Nanobody binding to a NIPSNAP domain-containing protein from Pseudomonadota

The nanobody covers a surface where the target's helices meet a β-strand, a mix of nonpolar side chains, glutamines and exposed backbone. All structures and effects on binding described here are computational predictions, with no experiment behind them.

Target sequence: MIVEMRTYSLTPGSVSKWLRLYEEKGFPVHKEILGNLIGYFHTEIGDVNEVIHMWGYESFEDRQQRRAQLAKHADWQAFLADALPILQTQQIKILSCATFSPIR

Starting nanobody: QVQLVESGGGSVQAGGSLRLSCAASGQAFNILAMGWFRQAPGKEREGVAALIAIALLTYYADSVKGRFTVSLDNAKNTVYLQMNSLKPEDTALYYCAASLRLAKDPLRPSEYKYWGQGTQVTVSA

Predicted starting complex, target first:
């Protein structure tokens, strides 16, 4: 399993708005298409205008196929149209699991 | 950084087509916006087409709508500009640009930090 970690910086004070919008309009289609949510977090102390979310995939090819399907989905595009005004930057890391990790 | 390398420029007769490519490397996964810009002699650099990658949103200058198409190949970190029905007025040096921040005005050059060296497009009557 490979893990994608996505970190979004948001406009100041917008984390609660992002989480409500995502839960209502984005999460159902996101979860259905990607399938394996590891965790969805927001920073409590530190860079407090961030969300961090992690998704598991079987391979790079699996990730490419699922993300291509997601990008074309009308509900996902509608969510992103509402969410873009809040988004400032993204950072993406593709991770390999350590052998001792409880998620592998 | 991000490094951008354009290709596909050249000479064509009016009514012809060209396809420009821009390969991105370095922190390319973090790119939120990519744009194509052009500069004719004696004119200011102007936005031609742009793409917000995360949302697959595209933007076009009025002068190129219906003739030019911007697209992204995520597997190759490469953005394309398909230019059809070319006119002599499209003659310019074409630049690829990228931003790690979301571009609020995607056709404005000041939104972009990273630039390629440019590729010449010449359209003869």
């Amino acid at each position: 399993m490979i893990v994608e970690m996505r970190t979004y910086s948001l406009t100041p004070g917008s984390v609660s708005k992002w989480l409500r919008l995502y839960e209502e309009k984005g999460f159902p289609v996101h979860k259905e298409i990607l399938g394996n949510l590891i965790g969805y977090f927001h920073t409590e102390i530190g860079d407090v205008n961030e969300v961090i979310h992690m998704w598991g995939y079987e391979s790079f090819e699996d990730r490419q196929q699922r993300r291509a399907q997601l990008a074309k989905h009308a509900d996902w595009q509608a969510f992103l149209a509402d969410a873009l005004p809040i988004l400032q930057t993204q950072q993406i890391k593709i991770l390999s699991c350590a052998t001792f990790s409880p998620i592998r | 950084q991000v490094q951008l390398v354009e290709s596909g420029g050249g000479s064509v007769q009016a009514g012809g087509s060209l396809r420009l490519s821009c390969a991105a490397s370095g922190q390319a996964f973090n790119i939120l916006a990519m744009g194509w810009f052009r500069q004719a002699p004696g004119k200011e650099r102007e936005g031609v087409a742009a793409l917000i990658a995360i949302a697959l949103l595209t933007y076009y200058a009025d002068s190129v709508k219906g003739r030019f198409t911007v697209s992204l190949d995520n597997a190759k970190n490469t953005v394309y500009l398909q230019m059809n029905s070319l006119k002599p007025e499209d003659t310019a040096l074409y630049y690829c640009a990228a931003s790690l921040r979301l571009a609020k005005d995607p056709l404005r050059p000041s939104e972009y930090k990273y630039w390629g060296q440019g590729t010449q497009v010449t359209v003869s009557a």

Residues are numbered sequentially along each chain, without an antibody numbering scheme. At the start, the binder's CDR1 lies along target strand residues T89 to I92, CDR2 meets A71, L80, L84 and L87, and CDR3 reaches L84, Q88 and T89. Replacements are always in the binder, and each variant is compared with the parent, the best design so far.

Variant 1. L32G with I52F gives a large predicted loss. In the parent, L32 rests against target T89 and Q90, while I52 has no consistent partner. The variant cannot be placed reliably on the target. Glycine removes a contacting side chain and phenylalanine adds bulk, but their effects cannot be separated.

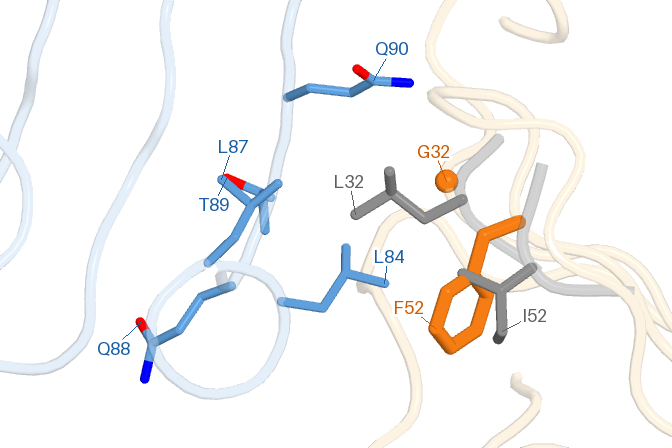
L32G and I52F near target L84 and L87 to Q90, with old side chains gray, new ones orange and target residues blue. Here and below, any dashes link polar atoms that lie close in one sampled model; the text goes by what most predictions agree on, which may be fewer bonds.

Variant 2. I31V is expected to enhance affinity. Both residues only graze target Q90, so the contacts do not explain why a side chain one carbon shorter does better. This variant becomes the parent.

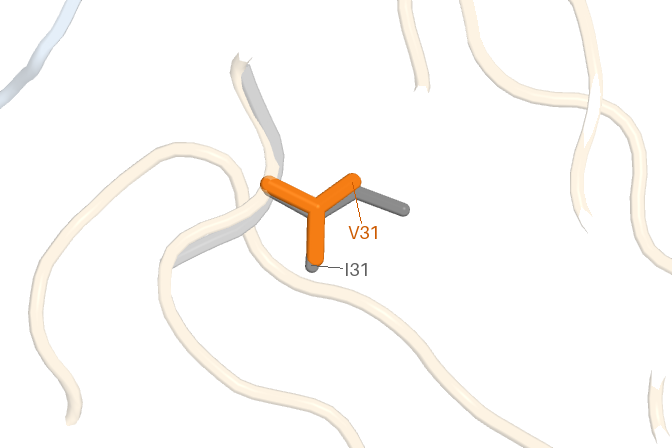
I31V, with no target residue close enough to be drawn.

Variant 3. A55I is predicted to be severely damaging. The parent's alanine sits against target L80 and L84, and with isoleucine no dependable binding arrangement emerges. Although these neighbors are hydrophobic, there may be too little room for a branched side chain.

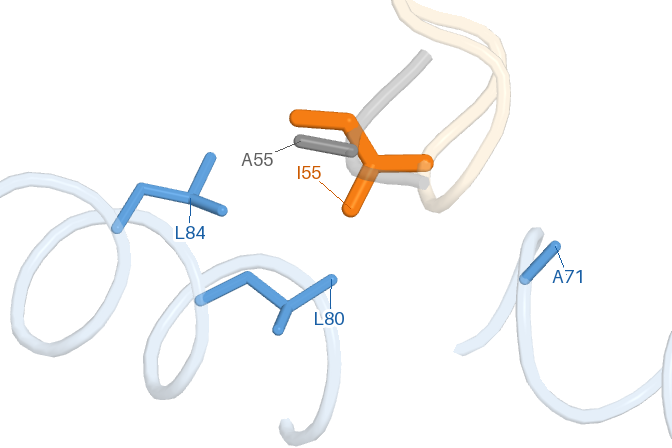
A55I with target A71, L80 and L84.

Variant 4. With L32Q, predicted binding is sharply reduced. Leucine lies across target T89 and Q90, whereas the glutamine variant has no credible docked position. A polar amide is probably a poor substitute for a nonpolar side chain covering this stretch of strand.

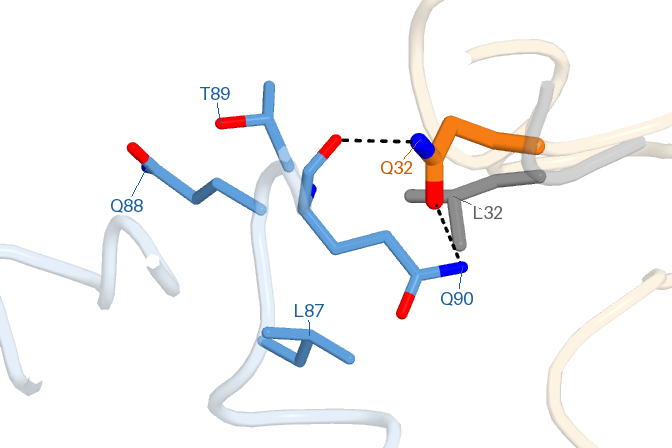
L32Q with target L87 to Q90.

Variant 5. N30D, L57I and L102R together produce a predicted gain. D30 keeps the contact with target Q91 and the hydrogen bond to the I92 backbone, and position 57 still only brushes L84. R102 retains the backbone-to-backbone hydrogen bond with Q88 and trades leucine's contact with L84 for contacts with P85 and L87, hydrogen bonding to the backbone of both. Binder A55 also loses contact with L84. Arginine suits exposed carbonyls at a helix end, though its contribution is not isolated. All three replacements are carried forward.

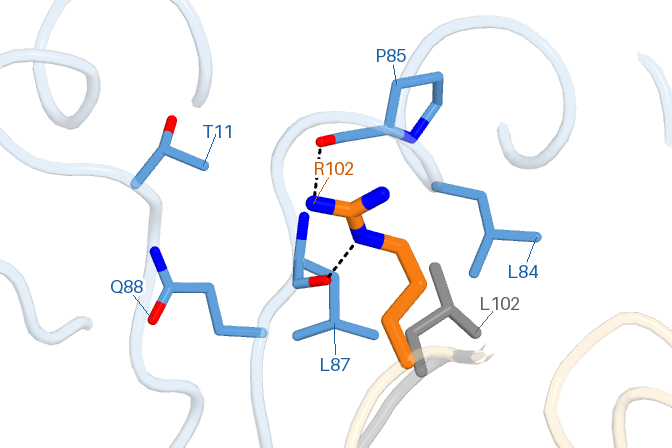
L102R with target T11, L84, P85, L87 and Q88.

Variant 6. The reversion D30N leaves predicted binding unchanged. Either residue touches target Q91 and hydrogen bonds to the I92 backbone, so the charge appears unimportant. The previous gain therefore probably comes from L57I, L102R or both. The parent keeps D30.

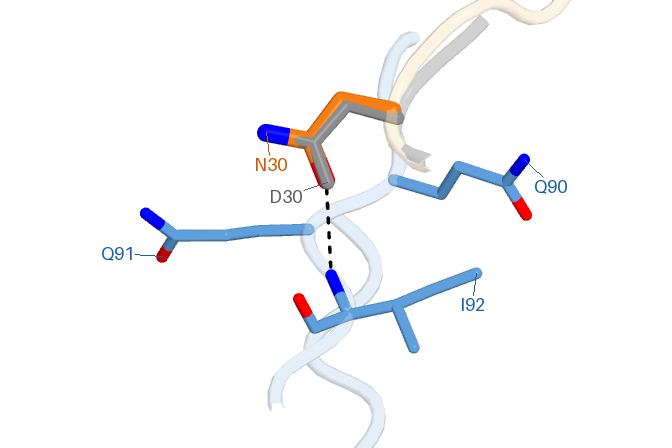
D30N with target Q90, Q91 and I92.

Variant 7. L100N is expected to reduce affinity. Leucine makes only glancing contact with target Q88 and T89, and asparagine does the same while also skimming Q90. These contacts do not account for the loss; leucine may help to shape CDR3.

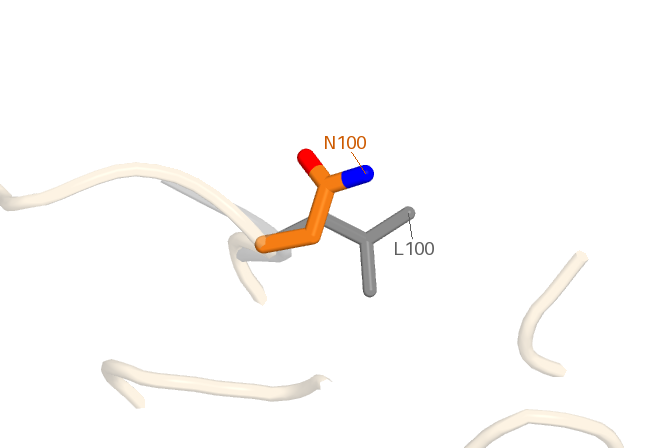
L100N, with no target residue near enough to show.

Variant 8. F29I is predicted to be advantageous. Phenylalanine only skirts target Q90 and I92, whereas isoleucine settles against I92 and I94. A compact aliphatic side chain seems to fit this hydrophobic part of the strand better than a ring. I29 joins the parent.

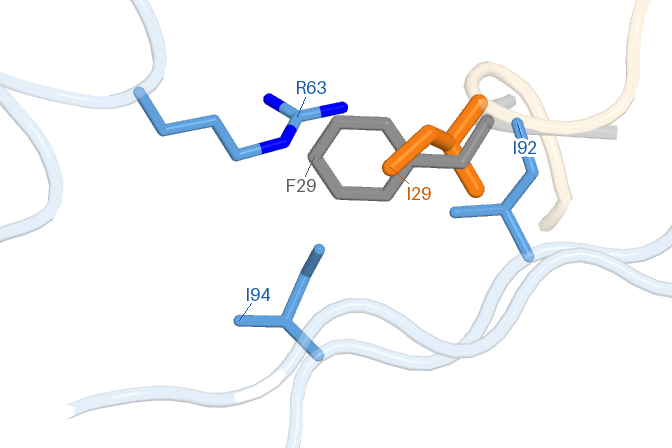
F29I with target R63, I92 and I94.

Variant 9. Combining I29W, V31N and R101Q brings a large predicted loss. Tryptophan gives up close contact with target I92 and I94 and merely grazes R63, Q90 and I92. N31 keeps the backbone hydrogen bond that V31 now makes to Q90. Q101 loses arginine's hydrogen bond to Q88 and its firm contact with T89. New contacts from binder I54 to target Y8 and binder R102 to target Q88 do not compensate. Poorer packing at 29 and 101 is a plausible cause, but no replacement is tested alone.

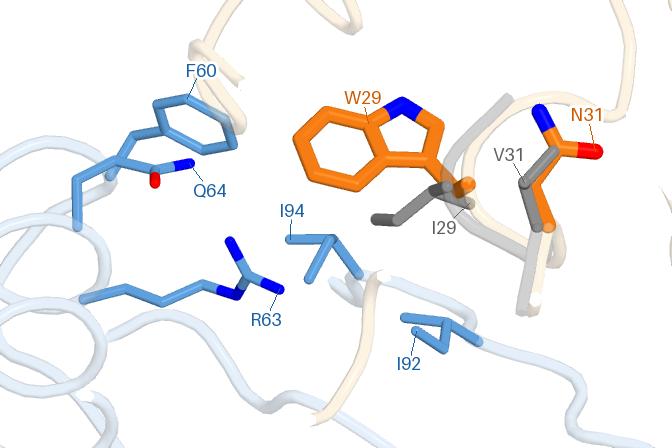
I29W and V31N with target F60, R63, Q64, I92 and I94.

Variant 10. D30N, now alongside I29, is predicted to be tolerated, with no real change. Position 30 loses a contact with target Q90 but keeps Q91 and the hydrogen bond to I92. In CDR2, I54 gains a backbone hydrogen bond to target W76 and a contact with L80, and A55 reaches Q77, without net benefit. The parent stays as it is.

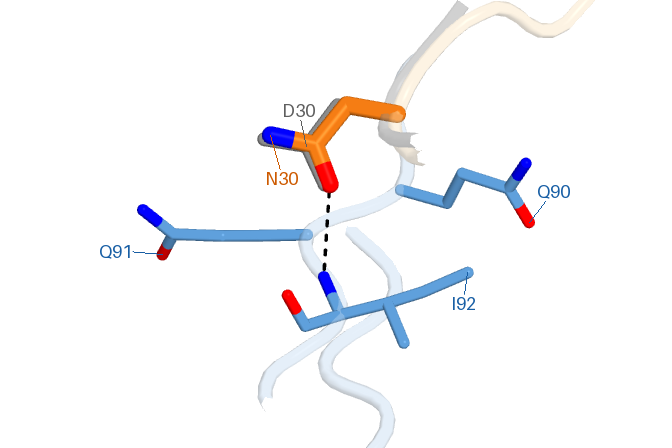
D30N beside target Q90 to I92.

Variant 11. V31I, L32R and L100D together are expected to reduce affinity greatly. In the parent, V31 hydrogen bonds through its backbone to target Q90, L32 covers T89 and Q90, and L100 lightly touches Q88 to Q90. The variant's placement is too uncertain to assign contacts. Each position has already fared worse with a similar or identical residue, so all three may contribute.

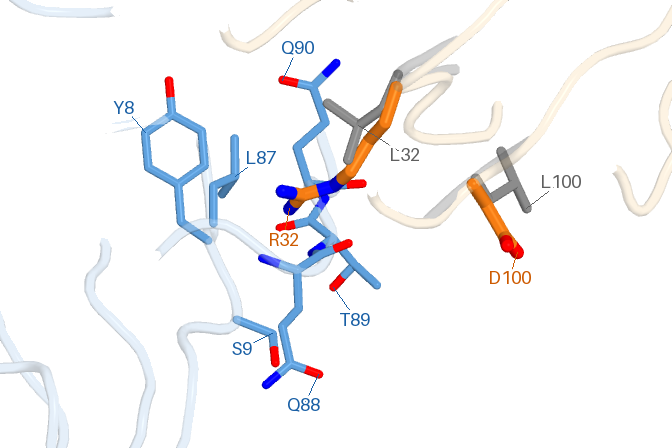
L32R and L100D laid onto the parent's pose, with target Y8, S9 and L87 to Q90.

Variant 12. For I29V, L32F and R102I, the predicted loss is large, and no reliable complex is obtained. Valine shortens the side chain meeting target I92 and I94, and phenylalanine enlarges the one over T89 and Q90. Isoleucine cannot supply arginine's side-chain hydrogen bonds, and the parent's R102 bonds to the backbone of L84, P85 and L87. Which change matters most is unresolved.

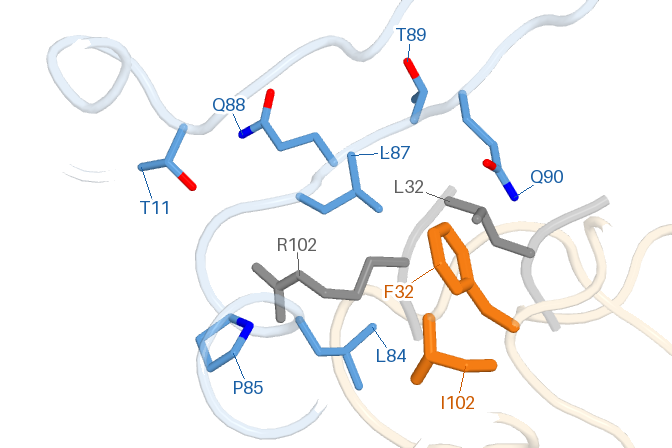
L32F and R102I with target T11, L84, P85 and L87 to Q90.

Variant 13. With D30N and A53T, predicted binding is improved. N30 behaves as in variant 10. Alanine at 53 has no regular partner, and threonine just reaches target Q90. Its neighbor I54 gains contacts with target W76 and L80 and a backbone hydrogen bond to W76. Since D30N alone is neutral in this parent, A53T is the likely source, perhaps by steadying CDR2. Of the I54 interactions, only the packing against W76 is new relative to variant 10. Both replacements are kept.

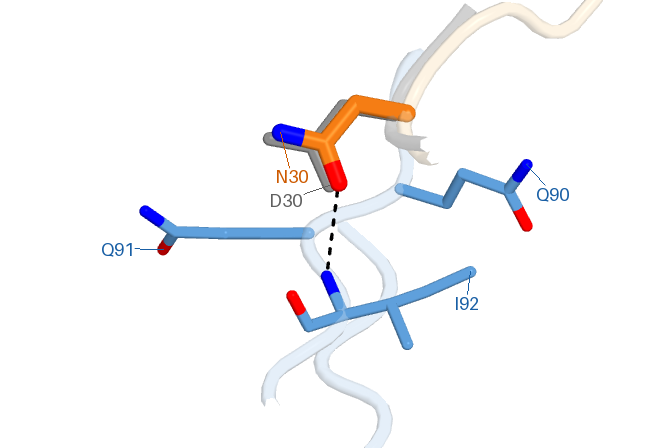
D30N next to target Q90, Q91 and I92.

Variant 14. A55F causes a large predicted loss. Alanine now nestles against target Q77 and L80, with a backbone hydrogen bond to Q77. Phenylalanine instead meets L80, L84 and L87, while binder I54 loses W76 and L80 and touches Y8. The ring finds hydrophobic partners, but apparently by pushing CDR2 out of its seat on the helix.

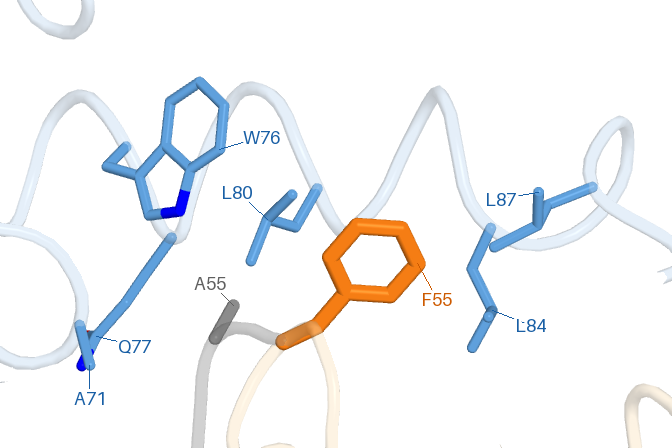
A55F with target A71, W76, Q77, L80, L84 and L87.

Variant 15. N30M with A55F is predicted to be highly damaging, and the model finds no convincing way to dock it. Methionine lacks the amide with which N30 can hydrogen bond to the target's I92 backbone. However, A55F alone does much harm, so the cost of N30M is unknown.

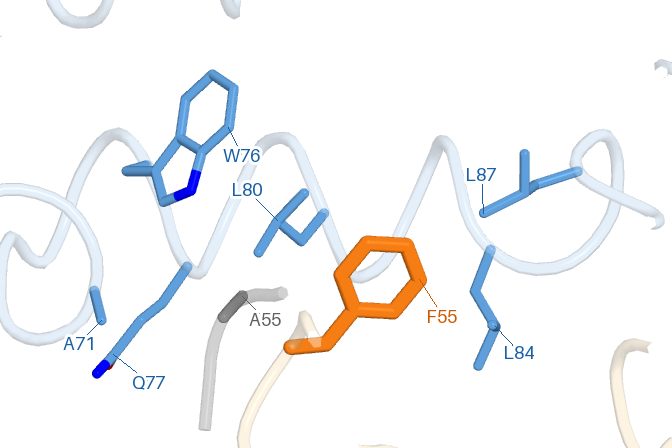
A55F among target A71, W76, Q77, L80, L84 and L87.

Variant 16. Predicted binding is essentially unchanged by R101F. Phenylalanine drops the hydrogen bond to target Q88 but still lies against T89. This suggests that covering T89 matters more than charge or that bond. The parent retains R101.

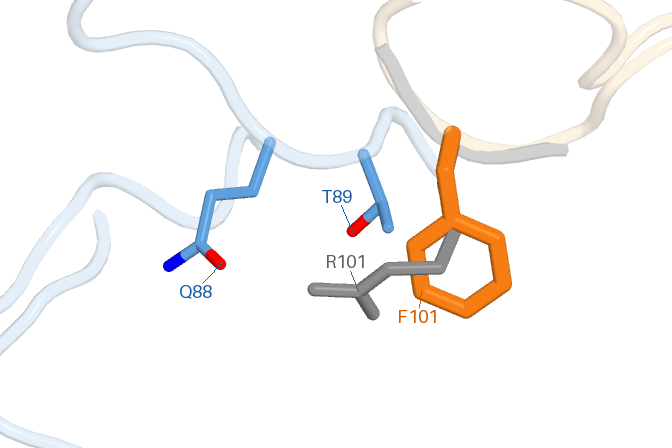
R101F with target Q88 and T89.

Variant 17. A55Y is expected to reduce affinity sharply. Tyrosine contacts target L80 and L84 but gives up the contact and hydrogen bond with Q77, and binder I54 again loses W76 and L80. As with isoleucine and phenylalanine, size is the likely problem.

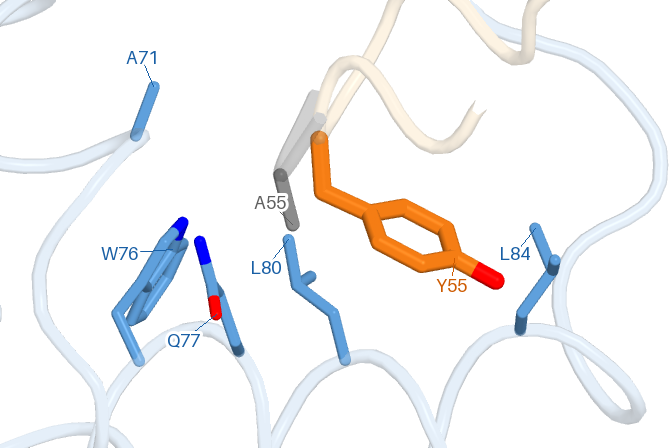
A55Y with target A71, W76, Q77, L80 and L84.

Variant 18. I29L is predicted to be tolerated, with neither gain nor loss. Leucine keeps the contact with target I92 but not I94, suggesting that an aliphatic side chain seated on I92 is enough. The parent keeps I29.

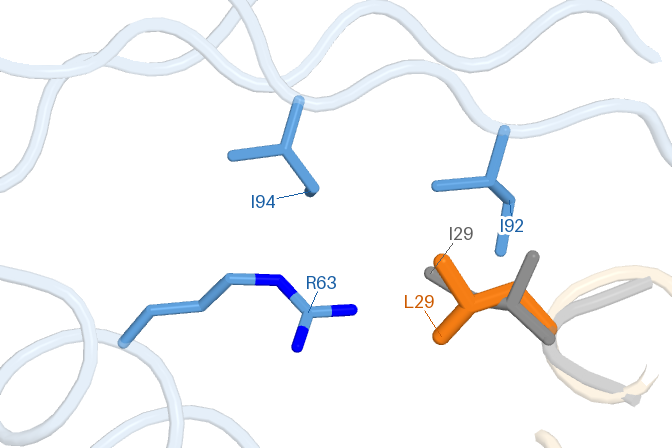
I29L with target R63, I92 and I94.

The best design overall is variant 13, which differs from the start by F29I, I31V, A53T, L57I and L102R. Its interface is modelled with confidence, and its predicted binding is greatly improved over the start.

Final nanobody: QVQLVESGGGSVQAGGSLRLSCAASGQAINVLAMGWFRQAPGKEREGVAALITIALITYYADSVKGRFTVSLDNAKNTVYLQMNSLKPEDTALYYCAASLRRAKDPLRPSEYKYWGQGTQVTVSA

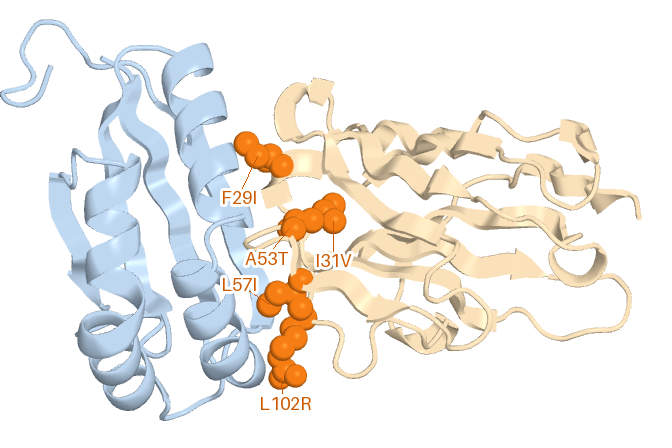
The final complex, with the target pale blue, the binder pale orange and side chains that differ from the start as orange spheres.

Along the target's Q88 to I94 strand, the predictions favor aliphatic packing combined with hydrogen bonds. That means isoleucine or leucine at binder position 29 against I92, asparagine or aspartate at 30 for the I92 backbone, valine at 31, and leucine at 32 over T89 and Q90. Arginine or phenylalanine at 101 can cover T89. Arginine at 102 suits the backbone of target L84, P85 and L87, although its benefit is not separated from that of I57, which contacts target L80 and A81.

On the helical side, the predictions favor I54 against target W76 and L80, threonine beside it at 53, and a small alanine at 55 against Q77 and L80. The clearest things to avoid are bulk at 55 and polar replacements for L32 or L100, and aromatic rings at 29 also look unfavorable.